Student: The target is a YabP/YqfC family sporulation protein from Bacillota: MQNEIRQSILTLENQSRLALTGVERVDSFSDREIRLTVGGKKARIEGSKLKVLSFSEGSGNFTASGNVDSIRFSQTVKGASHLFK

The starting binder is an antibody Fv: VH: DVQLQESGPSLVKPSQTLSLTCSVTGDSISDEKWSWIRKFPGNRLEYMGYVDDDGDTKYNPSLKSRISITRDTSKNQYYLDLNSVTTEDTATYYCANTYRYYWGQGTLVTVSA VL: DIVLTQSPATLSVTPGNSVSLSCRASQSIVNFLHWYQQKSHESPRLLIKYASSLASGIPSRFSGSGSGTDFTLSINSVETEDFGMYFCQQGYSGLATFGGGTKLEIK

Here is the predicted structure of the unmutated complex.
Amino acid sequence: MQNEIRQSILTLENQSRLALTGVERVDSFSDREIRLTVGGKKARIEGSKLKVLSFSEGSGNFTASGNVDSIRFSQTVKGASHLFK
Amino acid sequence: DVQLQESGPSLVKPSQTLSLTCSVTGDSISDEKWSWIRKFPGNRLEYMGYVDDDGDTKYNPSLKSRISITRDTSKNQYYLDLNSVTTEDTATYYCANTYRYYWGQGTLVTVSA
Amino acid sequence: DIVLTQSPATLSVTPGNSVSLSCRASQSIVNFLHWYQQKSHESPRLLIKYASSLASGIPSRFSGSGSGTDFTLSINSVETEDFGMYFCQQGYSGLATFGGGTKLEIK
């Protein structure tokens, strides 16, 4: 059933190992930035020496390593437009 | 139902600038990375570069200062300029989003004197 | 850059038989490997994403396997509509890169 809101849990260990559940898609990544879709929102992880360690599309489990400077979530313009029209 | 459509000239003379437009419908170009990819004769694909949701670009080092990718979010279009073309730039050019797996139908550009 | 090496360059097969196509990456790309089919005068069509996930609308005779550096696309019981070019593409690091392709042709 697709009516339940999917939970996502963020774990950051020693500012160097990140785990995030409920990831729907990896939109892009580099050694300085990772962009994800999670819970219908965009997530942006910024840092240095970032490396994706694993991603399971079926379970939504995502892990990465590196120096994490910031993690930011935002909603897409498309999603916002749908809600108001 | 996202659609990408390339437009521009099919014939360009050497030393000129190749300019192409990608028109996108069904999704906003503001939210993702939008790219140009070309296929040479002999079926080799080359990723040329992208413009992202911040308007920042990243280019294939082999194209260095010859390439420019820009966008106009009000028209939902993004563009390719490739300067100083030679016959080795003859290829089918695609606009694409490789993270959502969208591809335009491609446009053959021939560089010939 | 991450180099993807596809083999063989050409694969001749009689319809009804099964084949496997190889893609090898110059460094680990985890499972960030996607497979496309491209027929003459058409755009690439996504077959497999993330090494093994079948794309929407793709027949189940297509499957993908592998992780790290070695990846395989398998086609069970090849049909005449399957002939064409097959490309792997990495989406792991830097700009995307493509393999040189495998041409699947009728024997």

How does it sit on the target?

Tutor: The structures and binding effects here are computed predictions, presumably reasonable but not measured. Binder residues carry HC or LC for the heavy or light chain, numbered sequentially along each.

The acidic HC E32, HC D53 and HC D54 face a basic target patch of R25, R35, K42 and R44. LC F32 nestles against target V26, F29, V52 and F55, while LC K49 pairs with target E57.

Student: The first trial is HC E32->L / LC S53->G / LC G91->R / LC G94->S. HC E32 pairs with target R25 and K42, LC S53 hydrogen-bonds to target E57, and both glycines graze target F29. Is binding better or worse?

Tutor: Neither, it's predicted to be about the same, so the start remains the parent sequence. HC L32 rests on target D27, the LC S53 bond disappears, and the glycine replacements still only graze target F29. A new salt bridge from HC D31 to target K42 may offset the losses.

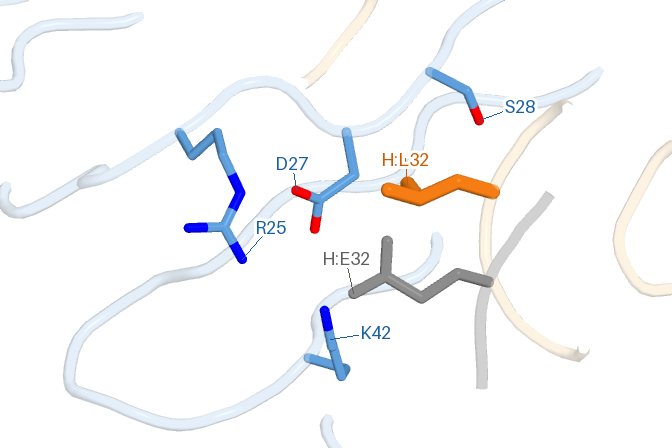
HC E32->L beside target R25, D27, S28 and K42, with the old side chain gray, the new one orange and target residues blue. These views use one predicted model apiece and draw its polar contacts as dashes; the description keeps to bonds found in a majority of the models.

Student: LC Y92 lies against target F29. My claim is that LC Y92->P makes a better binder. Do you agree?

Tutor: Agreed, it's predicted to bind better and becomes the parent sequence. Proline fits along target V26, D27, S28 and F29, and its ring probably shapes the loop to match that strand. LC S93 also reaches target F29, and HC D53 replaces HC E32 as partner to target K42.

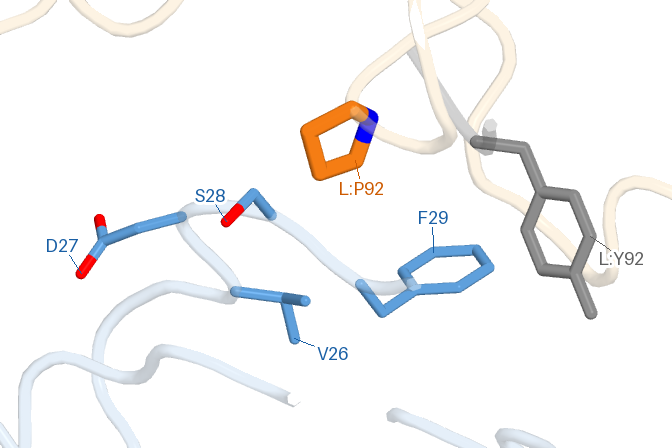
LC Y92->P beside target V26 through F29, with the old binder laid onto the new pose.

Student: HC Y99 touches target D27, and LC Y50 covers target F55 and E57. Does HC Y99->F / LC Y50->G improve on the parent sequence?

Tutor: No, predicted binding declines sharply. HC F99 keeps its contact, but LC G50 has no lasting one, and heavy-chain contacts with target V77 and K78 are lost. Uncovering target F55 is a plausible cause, though neither substitution is isolated.

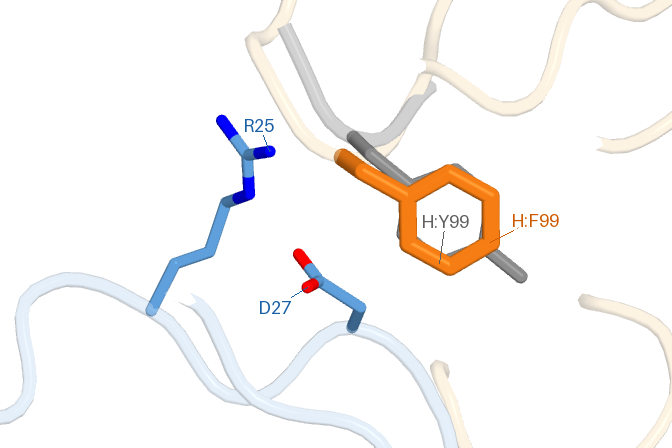
HC Y99->F beside target R25 and D27.

Student: LC S93 sits against target F29. Suppose LC S93->N were present. Would the binder be poorer?

Tutor: No, it's expected to be about as good. Asparagine meets the same ring, apparently adding nothing over serine.

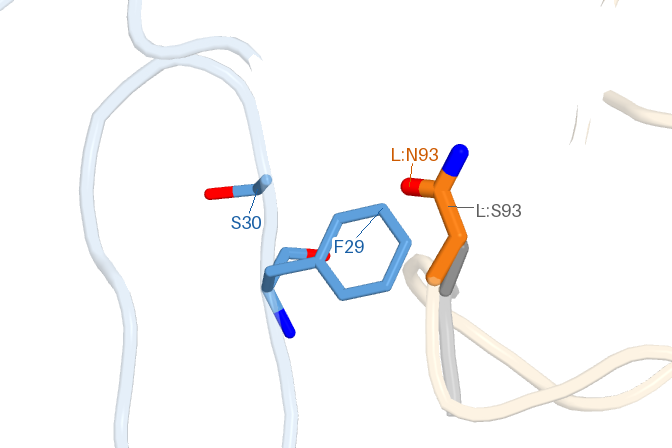
LC S93->N beside target F29 and S30.

Student: HC R100 leans on target R25, close to the positive charges of that residue and target K78. Is HC R100->Q likely to strengthen binding?

Tutor: No, the prediction is neutral. Glutamine only brushes target R25, and HC D31 no longer rests on target V77. Reduced repulsion may balance reduced packing.

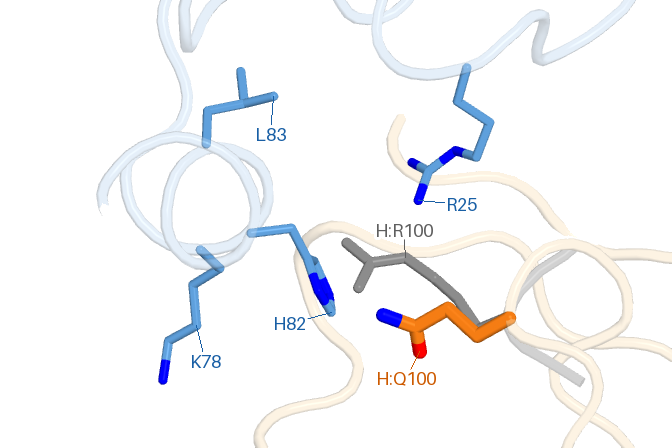
HC R100->Q beside target R25 and K78.

Student: HC D31 hydrogen-bonds with target K42 and V77 and touches target K78. Is HC D31->Y / HC R100->S, which also removes that arginine by target R25, better or worse?

Tutor: Neither, modelled binding is about the same. HC Y31 lies on target V77, HC S100 makes no stable contact, and HC D27 loses its salt bridge to target K78. HC Y99 now meets target R25, perhaps compensating.

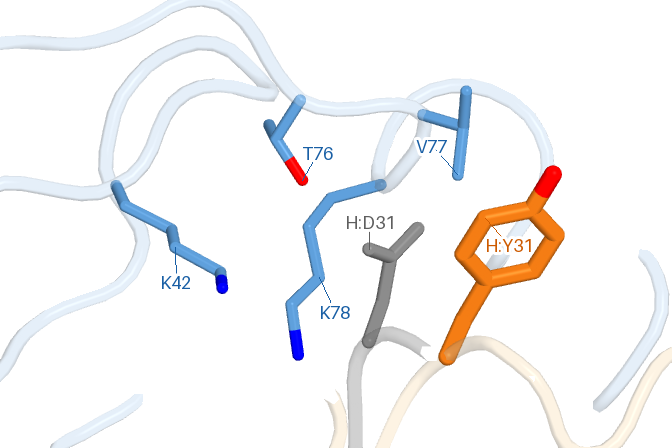
HC D31->Y beside target K42, T76, V77 and K78.

Student: LC S53 skims target E57, and LC S93 touches target F29. I claim LC S53->D / LC S93->Q binds better. Agree or disagree?

Tutor: Disagree, it's predicted to be about equal. LC Q93 stays on target F29. LC D53 brings a like charge near target E57, and HC D53 loses its bridge to target K42, without evident net cost.

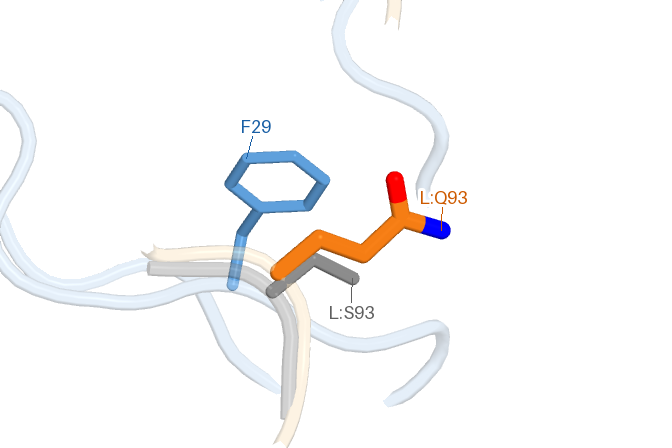
LC S93->Q beside target F29.

Student: In the parent sequence, HC D53 still pairs with target K42. Does HC D53->A improve binding?

Tutor: No, computed binding declines. Alanine has no persistent contact, suggesting that an acid suits this basic patch. The previous trial loses the same bridge harmlessly, so the charge may matter more than that particular pairing.

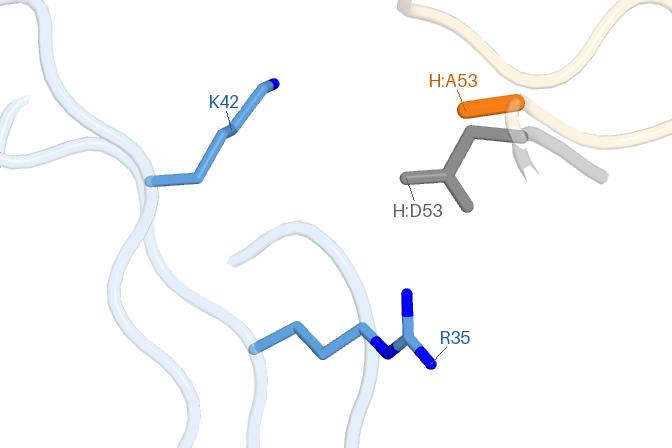
HC D53->A beside target R35 and K42.

Student: HC Y102 has no regular target contact, while LC F32 touches target V26, F29, V52 and F55. Would HC Y102->W / LC F32->Y make a poorer binder?

Tutor: Yes, a far poorer one by prediction. The binder can't be placed reliably, so there are no new contacts to interpret. Its location makes LC F32->Y the likelier cause, but this trial can't separate the two.

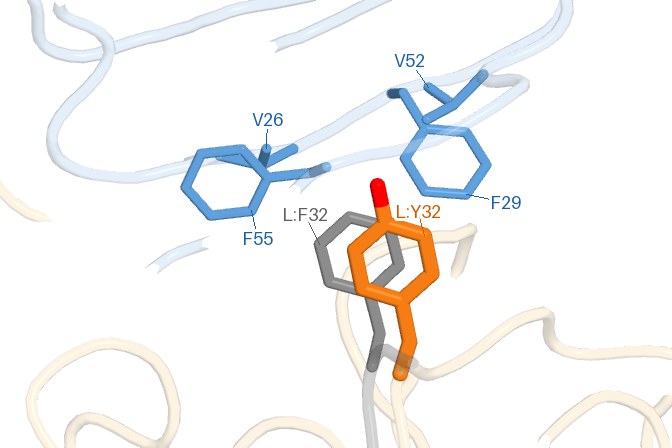
LC F32->Y beside target V26, F29, V52 and F55.

Student: Is LC F32->Y alone, at that same hydrophobic patch, likely to strengthen binding?

Tutor: No, it's predicted to weaken it greatly, again leaving the pose uncertain. The added hydroxyl is enough, probably because it lacks room or a hydrogen-bond partner among those nonpolar side chains.

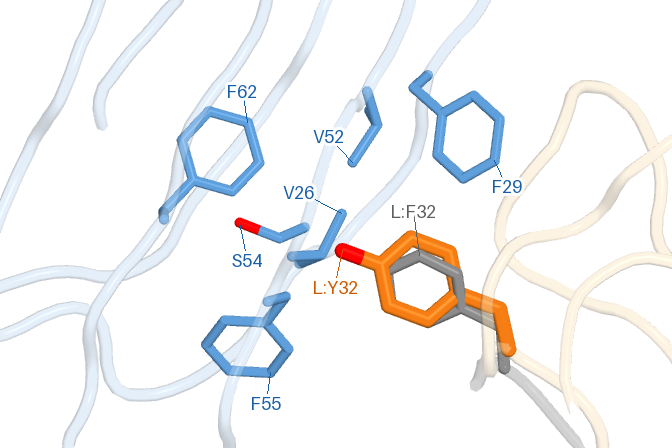
LC F32->Y beside target V26, F29, V52, S54, F55 and F62.

Student: LC P92 runs along target V26 through F29. Does LC P92->K bind better or worse?

Tutor: Much worse; predicted binding drops steeply. Lysine retains only target F29, the binder shifts, and heavy-chain contacts with target V77 and K78 are lost. A long, flexible side chain apparently can't reproduce proline's close fit.

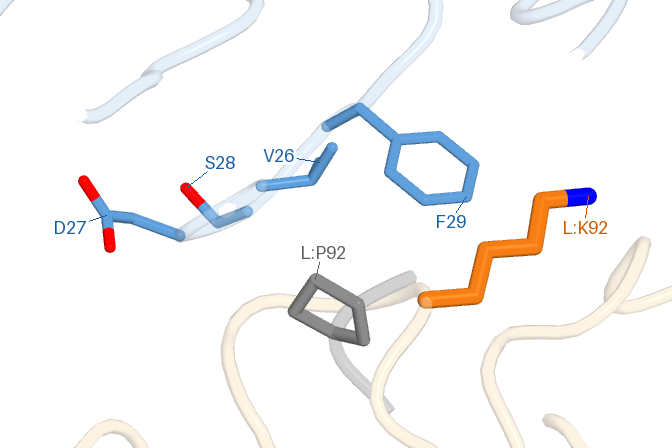
LC P92->K beside target V26 through F29.

Student: Take HC Y102->W alone, where the tyrosine has no settled contact. Would you agree that it binds better?

Tutor: No, modelled binding is about equal. Tryptophan doesn't engage the target either, which supports attributing the earlier pair's decline to LC F32->Y.

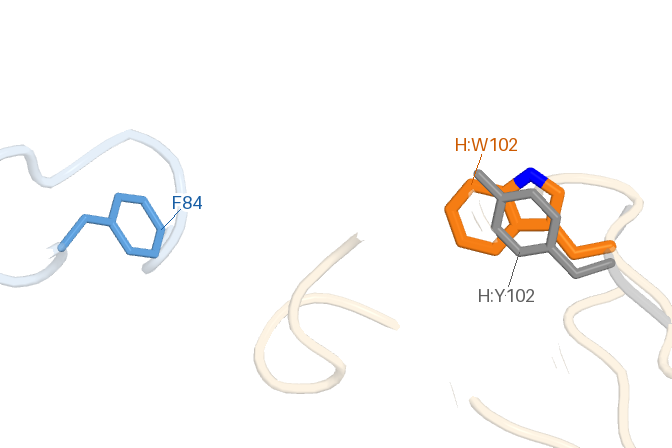
HC Y102->W with target F84.

Student: HC K33 grazes target D27 and S28, and HC Y99 rests on target D27. LC V30 skims target V52, L53 and S54, and LC Y50 covers target F55 and E57. Does HC K33->R / HC Y99->P / LC V30->I / LC Y50->L improve binding?

Tutor: Yes, predicted binding improves, and this becomes the parent sequence. LC I30 settles against target V52 and L53, LC L50 keeps the tyrosine's contacts, and HC R33 and HC P99 touch only lightly. HC E32 regains target K42 as HC D53 switches to target R44. Isoleucine's extra nonpolar reach may help, but no substitution can be credited alone.

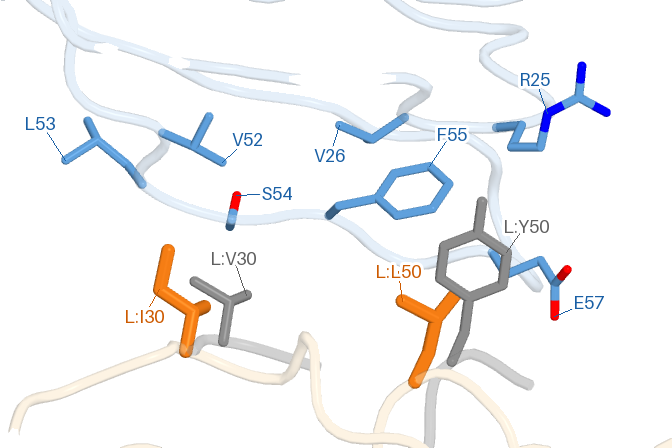
LC Y50->L and LC V30->I beside target V52, L53, F55 and E57.

Student: HC S28 lies against target K78. Suppose HC S28->K were present. Would binding be poorer?

Tutor: No, it's expected to be about as good. The lysine leaves target K78 and just brushes target S81, so the original contact seems dispensable.

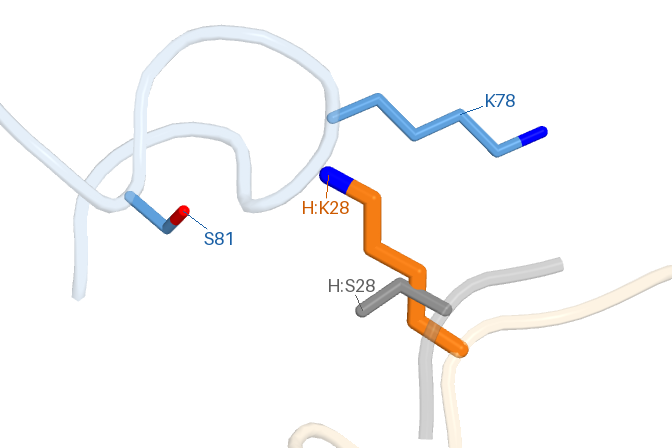
HC S28->K beside target K78 and S81.

Student: HC R33 hardly reaches target S28, and LC S93 touches target F29. Is HC R33->F / LC S93->K likely to strengthen binding?

Tutor: Yes, that's the prediction, and both join the parent sequence. HC F33 spreads across target D27, S28 and R35, while LC K93 stays on target F29. Broader packing and less positive charge near target R35 may outweigh lost contacts with target R44 and L53, though neither substitution is tested alone.

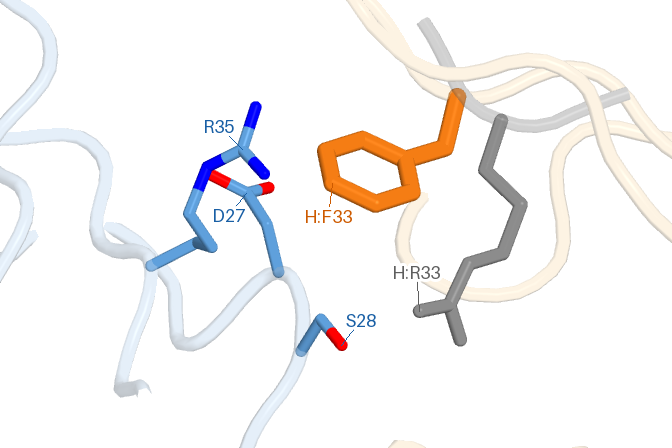
HC R33->F beside target D27, S28 and R35.

Student: HC D31 now engages target K42 and T76 through K78, while HC Y101 has no stable contact. LC L50 covers target F55 and E57, and LC P92 follows the strand, with a backbone hydrogen bond to target F29. Is HC D31->S / HC Y101->F / LC L50->Y / LC P92->Y better or worse?

Tutor: Worse; computed binding drops. HC S31 keeps only the backbone bond to target K42, while LC Y50 preserves leucine's contacts. LC Y92 touches target F29 and V52 and hydrogen-bonds to the latter's backbone, but leaves the rest of the strand, and LC F32 loses target F29. The losses on either chain could explain it.

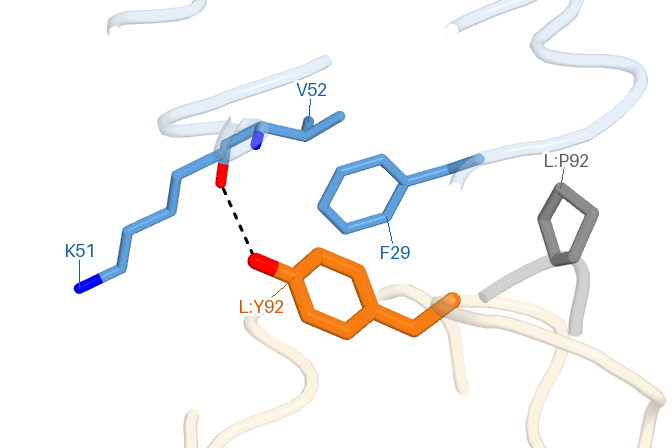
LC P92->Y beside target F29, K51 and V52, with the old binder laid onto the new pose.

Student: HC D31 has those same contacts, and HC D52 pairs with target R35. I claim HC D31->I / HC D52->Q is better. Do you agree?

Tutor: I disagree, it's predicted to bind worse. HC I31 touches only target T76, HC Q52 scarcely meets target R35, and HC D54 loses its bridge to target R44. Removing acids from a basic surface probably hurts, though each one's share is unknown.

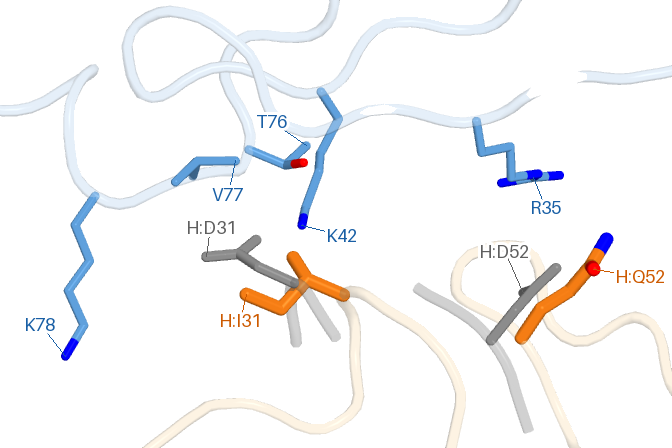
HC D31->I / HC D52->Q beside target R35, K42 and T76 through K78.

Student: With LC L50 on target F55 and E57, and LC P92 along target V26 through F29, does LC L50->F / LC P92->A improve binding?

Tutor: No, modelled binding declines greatly. LC F50 keeps the same partners, but LC A92 touches only target F29, without the backbone bond, and HC E32 loses target K42. Proline's removal is the likelier cause, given its other replacements, although it isn't isolated here.

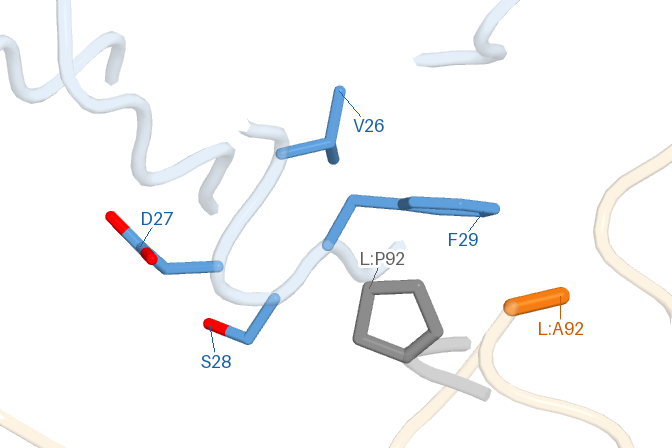
LC P92->A beside target V26 through F29.

Student: Which design comes out best overall?

Tutor: The one carrying HC K33->F / HC Y99->P / LC V30->I / LC Y50->L / LC Y92->P / LC S93->K. It's predicted to bind far better than the start, with a confidently modelled interface. Its sequence is: VH: DVQLQESGPSLVKPSQTLSLTCSVTGDSISDEFWSWIRKFPGNRLEYMGYVDDDGDTKYNPSLKSRISITRDTSKNQYYLDLNSVTTEDTATYYCANTPRYYWGQGTLVTVSA VL: DIVLTQSPATLSVTPGNSVSLSCRASQSIINFLHWYQQKSHESPRLLIKLASSLASGIPSRFSGSGSGTDFTLSINSVETEDFGMYFCQQGPKGLATFGGGTKLEIK

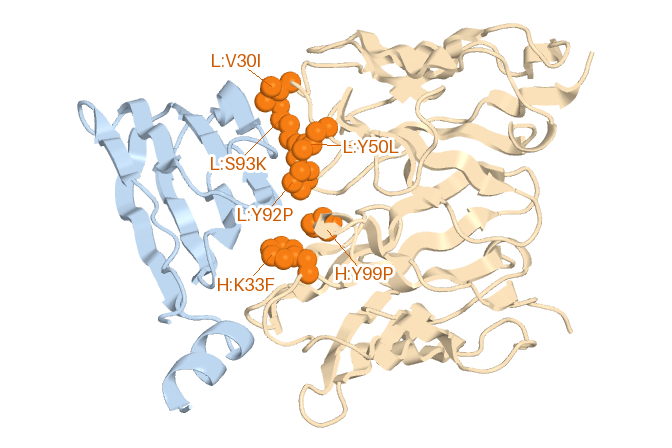
The whole final complex, with the target pale blue, the binder pale orange and side chains that differ from the start as orange spheres.

Student: What does this target want from a binder?

Tutor: The predictions most clearly favor LC F32 in the hydrophobic patch of target V26, F29, V52 and F55, and LC P92 along the strand from target V26 to F29. They also favor acids facing target R35, K42 and R44, with direct evidence for HC D53 and joint evidence for HC D31 and HC D52.

Nonpolar side chains appear to suit the surrounding surface: LC I30 on target V52, LC L50 on target F55, and HC F33 across target D27, S28 and R35. That support comes only from combined substitutions. LC position 93 and HC positions 28, 100 and 102 tolerate the alternatives tried.

The predictions argue against adding a hydroxyl to LC F32, replacing LC P92, removing those aspartates and, less certainly, shrinking LC position 50 to glycine.